Client: The target is a response regulator receiver domain-containing protein from Actinomycetes: MRVLIVEDEPYLAEAIRHGLRLEAIAADIAGDGDTALELLGVNAYDIAVLDRDIPGPSGDAVAAHIVASGSGLPILMLTAADRLDDKATGSTTRRPDSSSALMTI

The starting binder is a nanobody: QVQLQESGGGLVQAGGSLRLSCVASGRTLSDLVNVWFRQAPGKERKFVAAIGSRGISYAESVKGRFTISRDNAKNTVHLQMNSLKPEDTAVYYCHSYDIDANEQYWGKGTQVTVSS

Where do they meet?

Consultant: All structures and binding changes here are computational predictions, not observations. Numbering is sequential along each chain, with no antibody scheme. The nanobody's CDR3, helped by V33 in CDR1 and framework residues F37 and W106, covers a target helix running from D60 to A68 and reaches M77 on a strand. CDR2 meets the neighbouring target loop, which includes D53, P57 and S58.

Client: What's the effect on binding of I to V at position 99, in CDR3?

Consultant: Positive, and the predicted gain is large. Valine, one carbon smaller, still rests against target D60 and M77 but no longer reaches R94. Two salt bridges appear, from binder R54 to target D60 and from binder D100 to target R52, so the smaller side chain may let neighbouring charges pair up. This variant becomes the parent, the design that further substitutions are made on and compared with.

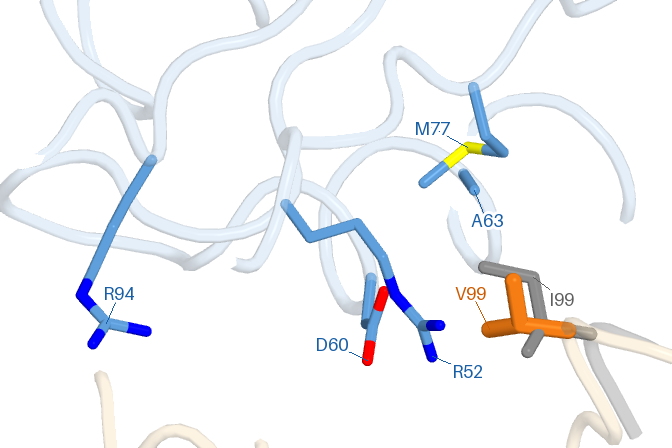
I to V at position 99 near target R52, D60, M77 and R94, with the old side chain gray, the new one orange and target residues blue. Each close-up shows one of several predicted models, with close polar atoms joined by dashes; only those that persist from model to model count as bonds in the text.

Client: Do A to S at position 50, S to A at 53 and S to L at 57, all in CDR2, cost us any binding?

Consultant: Yes, the predicted loss is large. In the parent, positions 50 and 53 only graze target A61 and D60 respectively, while 57 lies against target P57. The variant has no reliably modelled complex, and the three effects can't be separated.

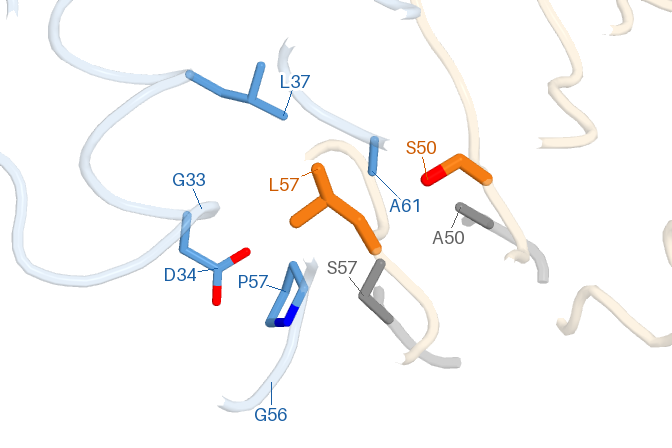
S to L at position 57 and A to S at 50, near target L37, P57 and A61.

Client: Predict the outcome of Q to V at position 104, in CDR3, on complex formation.

Consultant: It is predicted to be strongly disfavoured. Glutamine touches target V67 and hydrogen-bonds to its backbone, a bond valine's side chain cannot make. That may be the cause, though the variant's placement is too uncertain to tell.

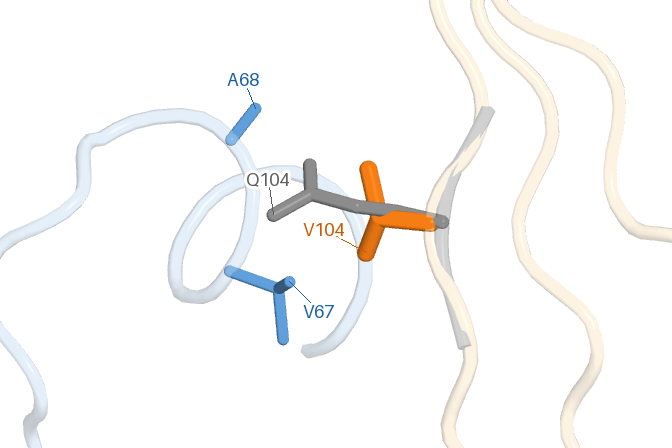
Q to V at position 104, laid onto the parent's pose beside target V67 and A68.

Client: Does the variant with V to P at position 33, V to I at 99 and D to Y at 100 enhance binding?

Consultant: No, predicted binding falls sharply, and no dependable pose emerges. It alters a CDR1 contact with target D60, restores the less favoured isoleucine, and removes the charge that pairs with target R52. Any of these could contribute.

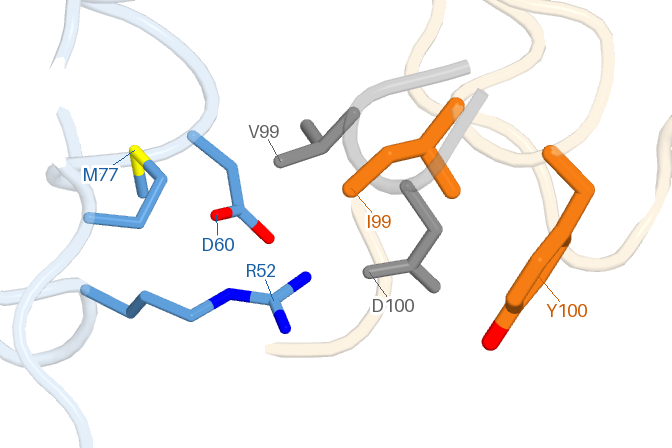
V to I at position 99 and D to Y at 100, laid onto the parent's pose near target R52, D60 and M77.

Client: What does G to D at position 52, in CDR2, do to binding?

Consultant: Positive, the prediction says. Glycine has no steady contact, whereas aspartate hydrogen-bonds to target S58. Binder V33 also gains contact with target A64, and binder R54 with S58. These additions seem to outweigh having a negative charge close to target D60. This is the new parent.

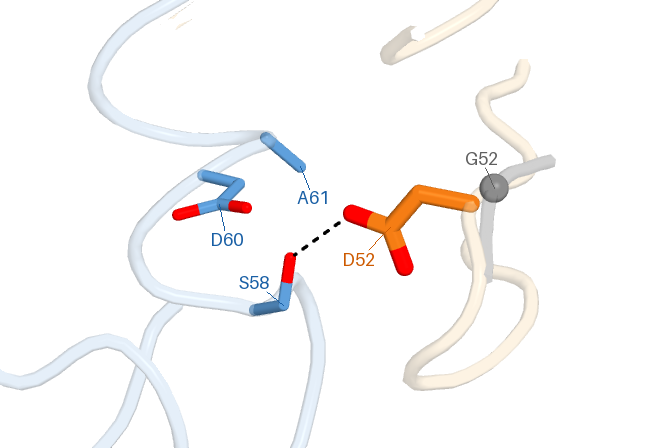
G to D at position 52, beside target S58, D60 and A61.

Client: Does A to L at position 50 cost us anything?

Consultant: Yes, a great deal of predicted binding. Alanine just brushes target A61, while leucine presses on both A61 and P57. CDR2 forms new hydrogen bonds, and binder R54 leaves target R52. The added contacts don't explain the loss, though leucine's bulk may be pushing the loop into a poorer arrangement.

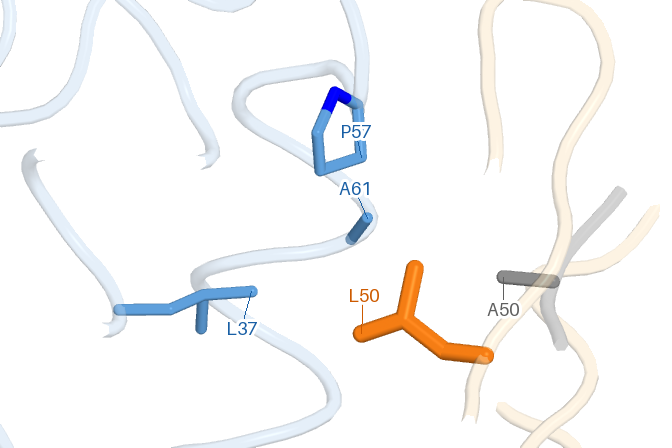
A to L at position 50, near target L37, P57 and A61.

Client: Predict complex formation with S to V at position 57, D to Y at 100 and Q to Y at 104.

Consultant: It is predicted to be heavily disfavoured, with no trustworthy pose. Three polar residues go at once: the serine against target P57, the aspartate paired with target R52, and the glutamine bonded to the backbone of target V67. Their individual shares are unknown.

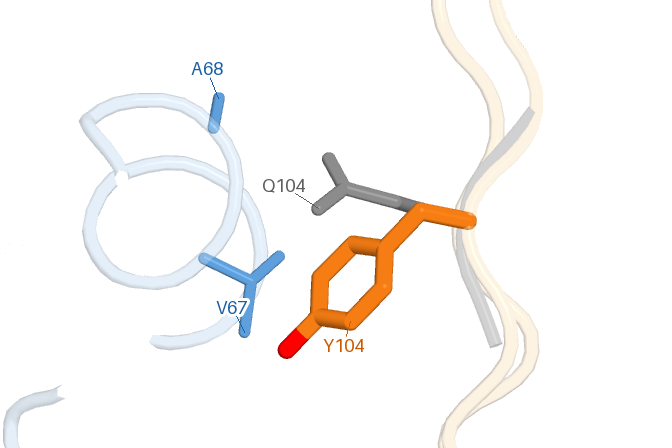
Q to Y at position 104, laid onto the parent's pose next to target V67 and A68.

Client: Does R to Q at position 54, in CDR2, enhance binding?

Consultant: No, it reduces predicted binding. Arginine lies across target R52, D53 and S58 and forms salt bridges with D53 and D60, despite sharing R52's charge. Glutamine keeps the S58 contact and adds a hydrogen bond to the R52 backbone. It probably covers too little of this patch to make up for the lost bridges.

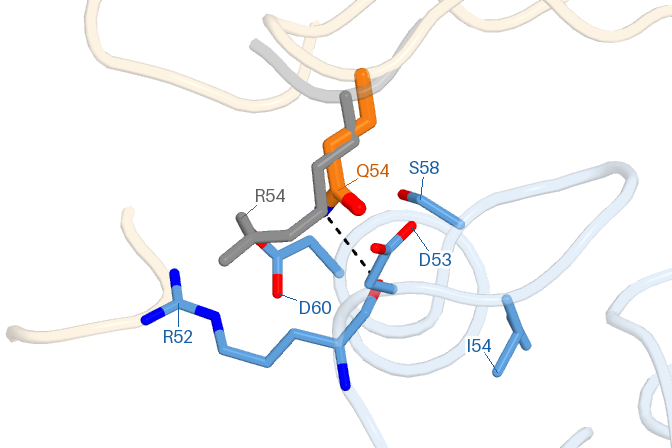
R to Q at position 54, among target R52, D53, S58 and D60.

Client: What's the effect of V to N at position 99?

Consultant: Negative, as predicted binding goes. Asparagine keeps valine's contacts with target D60 and M77 and adds a hydrogen bond to D60. A likely reading is that burying an amide beside methionine costs more than the bond returns.

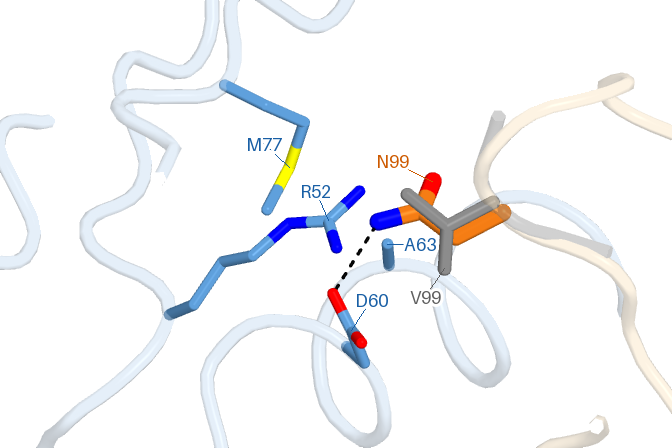
V to N at position 99, near target D60 and M77.

Client: Do V to R at position 33, A to L at 50 and Y to M at 97 cost us binding?

Consultant: Yes, a large loss is expected. In the parent, V33 sits against target D60, A61 and A64, and Y97 in CDR3 covers A63, A64 and V67. The variant can't be placed with confidence. Leucine at 50 is already unfavourable alone, so this says little about the other two.

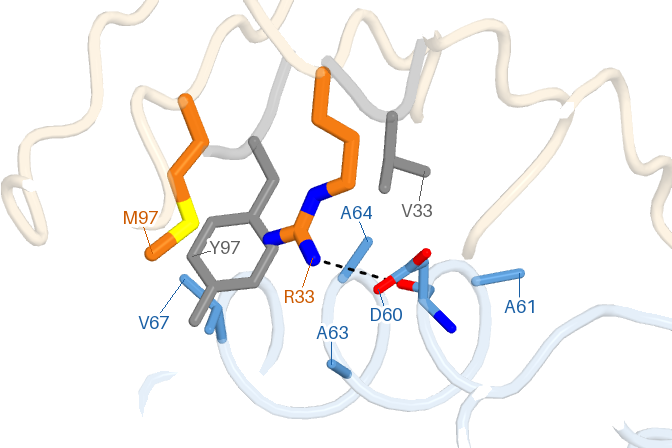
V to R at position 33 and Y to M at 97, along target D60, A61, A63, A64 and V67.

Client: Predict how V to L at position 33, S to N at 57 and V to Y at 99 affect complex formation.

Consultant: It is predicted to be much less favourable. All three side chains grow where the parent already touches the target: 33 on the helix, 57 on P57, and 99 on D60 and M77. Crowding is plausible, but there is no reliable structure to check.

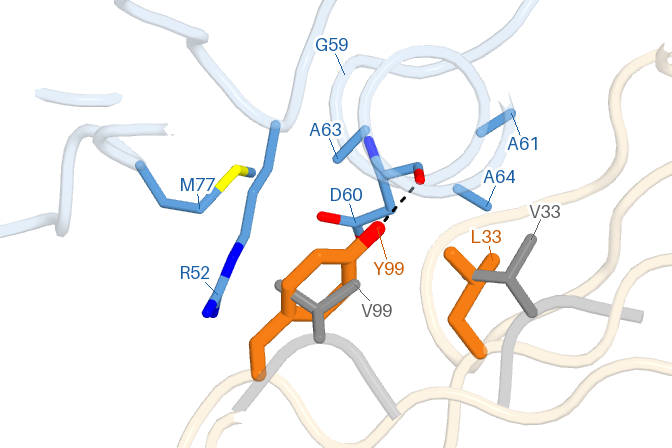
V to Y at position 99 and V to L at 33, near target D60, A61, A64 and M77.

Client: Does V to P at position 33, on its own, enhance binding?

Consultant: No, predicted binding is about the same. Proline, similarly compact and nonpolar, keeps the contacts with target D60, A61 and A64. The pose shifts, bringing binder F47 onto target L37 and binder D52 onto target P57, while binder R54 leaves target R52. Proline alone therefore seems unlikely to explain the earlier loss in combination. The parent keeps valine.

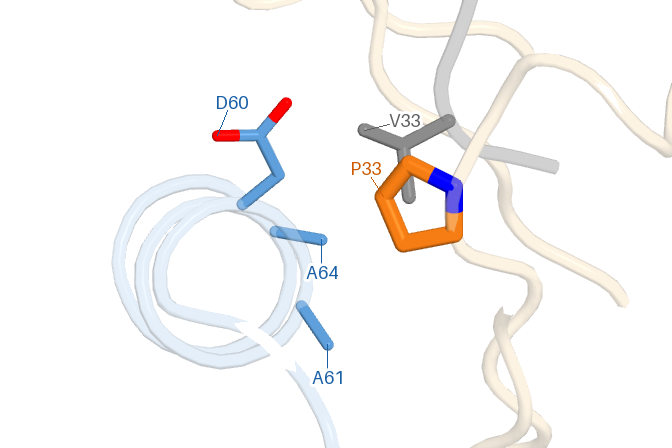
V to P at position 33, against target D60, A61 and A64.

Client: What's the effect of Q to I at position 104?

Consultant: Negative, and the predicted drop is large. Isoleucine still touches target V67, but the backbone hydrogen bond is gone, and binder H95 loses contact with target A64. Together with the valine result, this suggests that nonpolar contact cannot replace glutamine's amide.

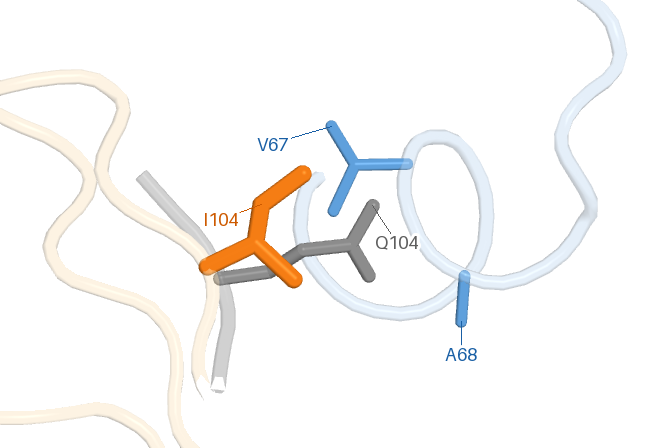
Q to I at position 104, beside target V67 and A68.

Client: Does V to I at position 35, in CDR1, cost us anything?

Consultant: No, binding is expected to hold roughly level. The extra carbon turns a glancing touch on target A64 into proper contact. There seems to be room for it but no clear benefit, so the parent is unchanged.

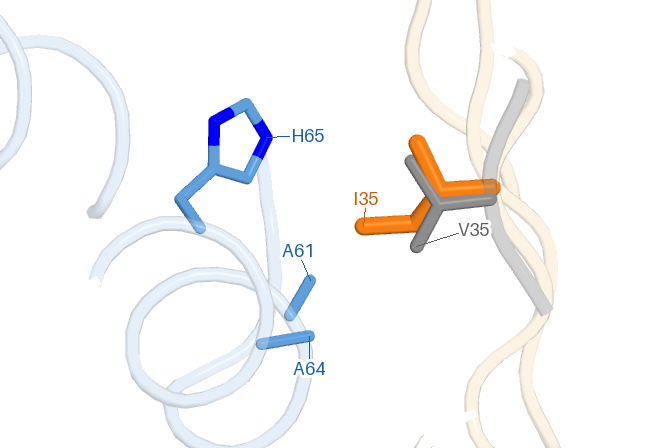
V to I at position 35, near target A61, A64 and H65.

Client: Predict complex formation with A to P at position 50, R to Y at 54 and H to F at 95.

Consultant: It is predicted to be favoured. Proline settles against target A61, which alanine hardly reaches. Tyrosine gives up arginine's salt bridges but spans target R52, D53, S58 and D60, with no positive charge beside R52. Phenylalanine, in CDR3, keeps histidine's contacts with target A64 and A68, and its nonpolar ring plausibly suits those alanines better. Binder F47 also gains contact with target L37. No single substitution can take the credit, and all three enter the new parent.

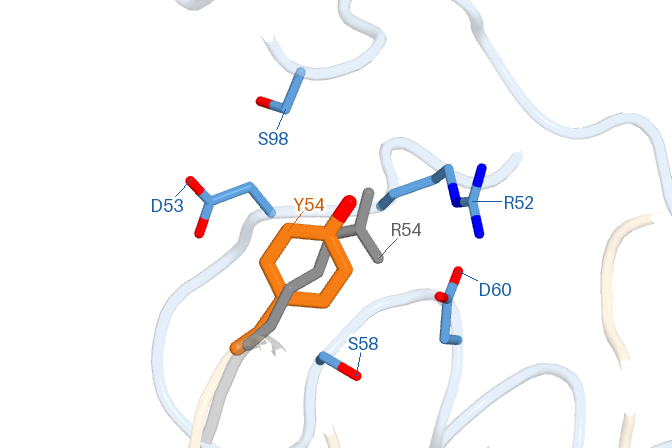
R to Y at position 54, near target R52, D53, S58 and D60.

Client: Does the variant with V to Y at position 33, Y to I at 97 and V to W at 99 enhance binding?

Consultant: No, it greatly reduces predicted binding. Large rings replace both valines flanking target D60, and the ring covering target A63, A64 and V67 is removed. Poor fit is a reasonable guess, but no convincing pose is available to show where.

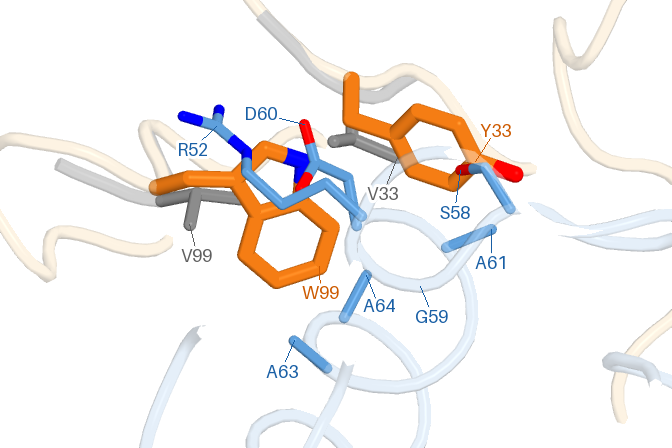
V to W at position 99 and V to Y at 33, laid onto the parent's pose around target D60, A61, A63 and A64.

Client: What's the effect of D to E at position 52?

Consultant: Negative, by a wide predicted margin. Glutamate keeps the hydrogen bond to target S58, adds one to its backbone and touches target P57. But the pose moves, and binder F47, P50 and Y54 lose their contacts with target L37, A61 and R52 respectively. The extra length appears to win local contacts at its neighbours' expense.

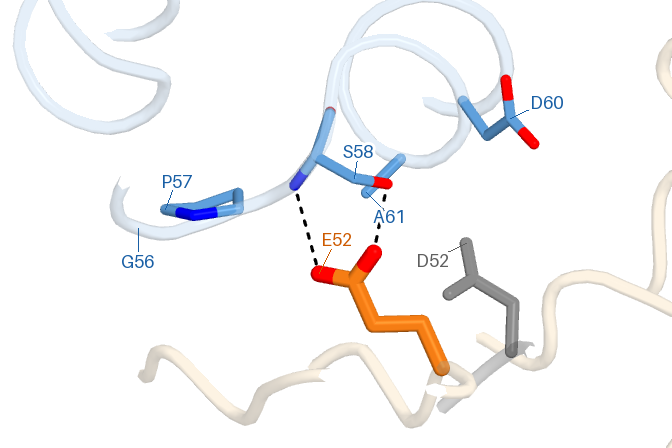
D to E at position 52, near target P57, S58, D60 and A61.

Client: Does S to I at position 57 cost us binding?

Consultant: Yes, the computed loss is large. Isoleucine reaches target G56 as well as P57, while binder V33 loses contact with target A61. Extra bulk against this loop may lever the nanobody away from the helix.

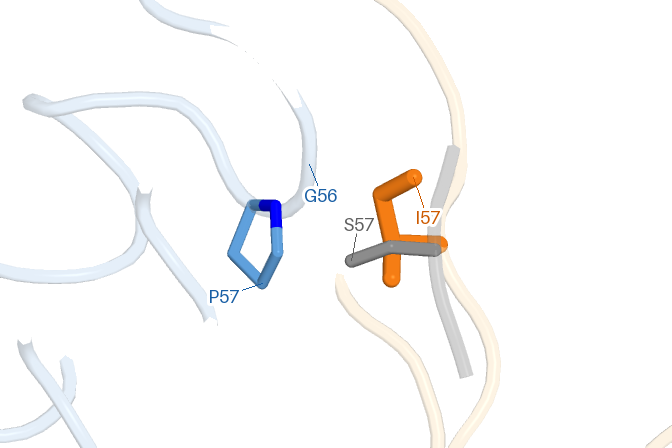
S to I at position 57, beside target G56 and P57.

Client: Predict the outcome of F to W at position 95 on complex formation.

Consultant: It is predicted to be strongly disfavoured. Tryptophan still lies on target A64 and A68, but binder V33, F47 and W106 lose their contacts with target A61, L37 and A68 respectively. The larger ring probably props the two surfaces apart.

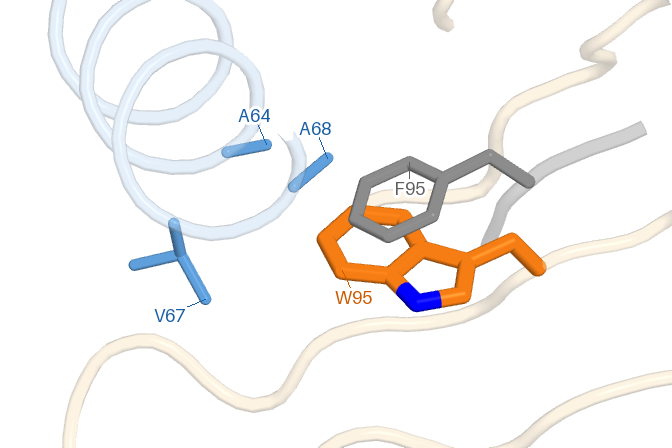
F to W at position 95, near target A64, V67 and A68.

Client: Which design is best overall?

Consultant: The one carrying I to V at position 99, G to D at 52, A to P at 50, R to Y at 54 and H to F at 95. Its interface is confidently modelled, and it is predicted to bind far better than the start.

Its sequence is: QVQLQESGGGLVQAGGSLRLSCVASGRTLSDLVNVWFRQAPGKERKFVAPIDSYGISYAESVKGRFTISRDNAKNTVHLQMNSLKPEDTAVYYCFSYDVDANEQYWGKGTQVTVSS

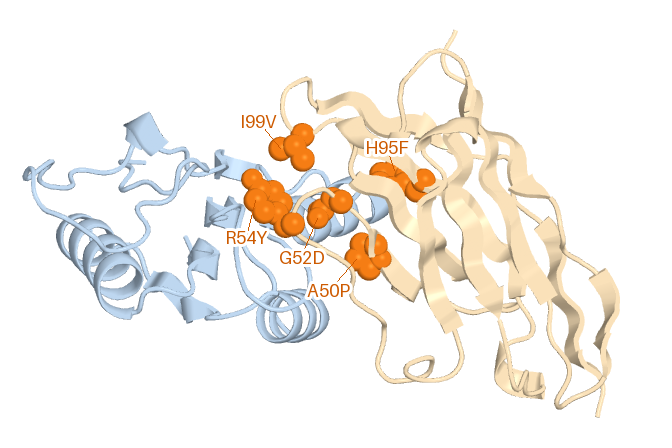
The whole final complex, with the target pale blue, the binder pale orange and side chains that differ from the start as orange spheres.

Client: So what does this target want from a binder?

Consultant: The predictions favour a close, largely nonpolar fit over its alanine-rich helix. On the binder, that means compact valine or proline at 33, phenylalanine rather than tryptophan at 95, and valine at 99 against target D60 and M77. Binder F37, F47, Y97 and W106 supply further aromatic cover, though none is varied alone.

At the target's loop, they favour aspartate at binder position 52 to hydrogen-bond with S58, a small serine at 57, and a broad-reaching side chain at 54. Tyrosine there and proline at 50 are supported only together with phenylalanine at 95. Binder D100 keeps its salt bridge to target R52, although its worth is never isolated. Glutamine is preferred at 104, even though its bond to target V67 is not among the final model's contacts.

They disfavour nonpolar replacements at 104, asparagine at 99, glutamine at 54, and excess bulk: leucine at 50, glutamate at 52, isoleucine at 57 or 99, and tryptophan at 95. On this surface, a bigger side chain often adds contacts of its own while disturbing those around it.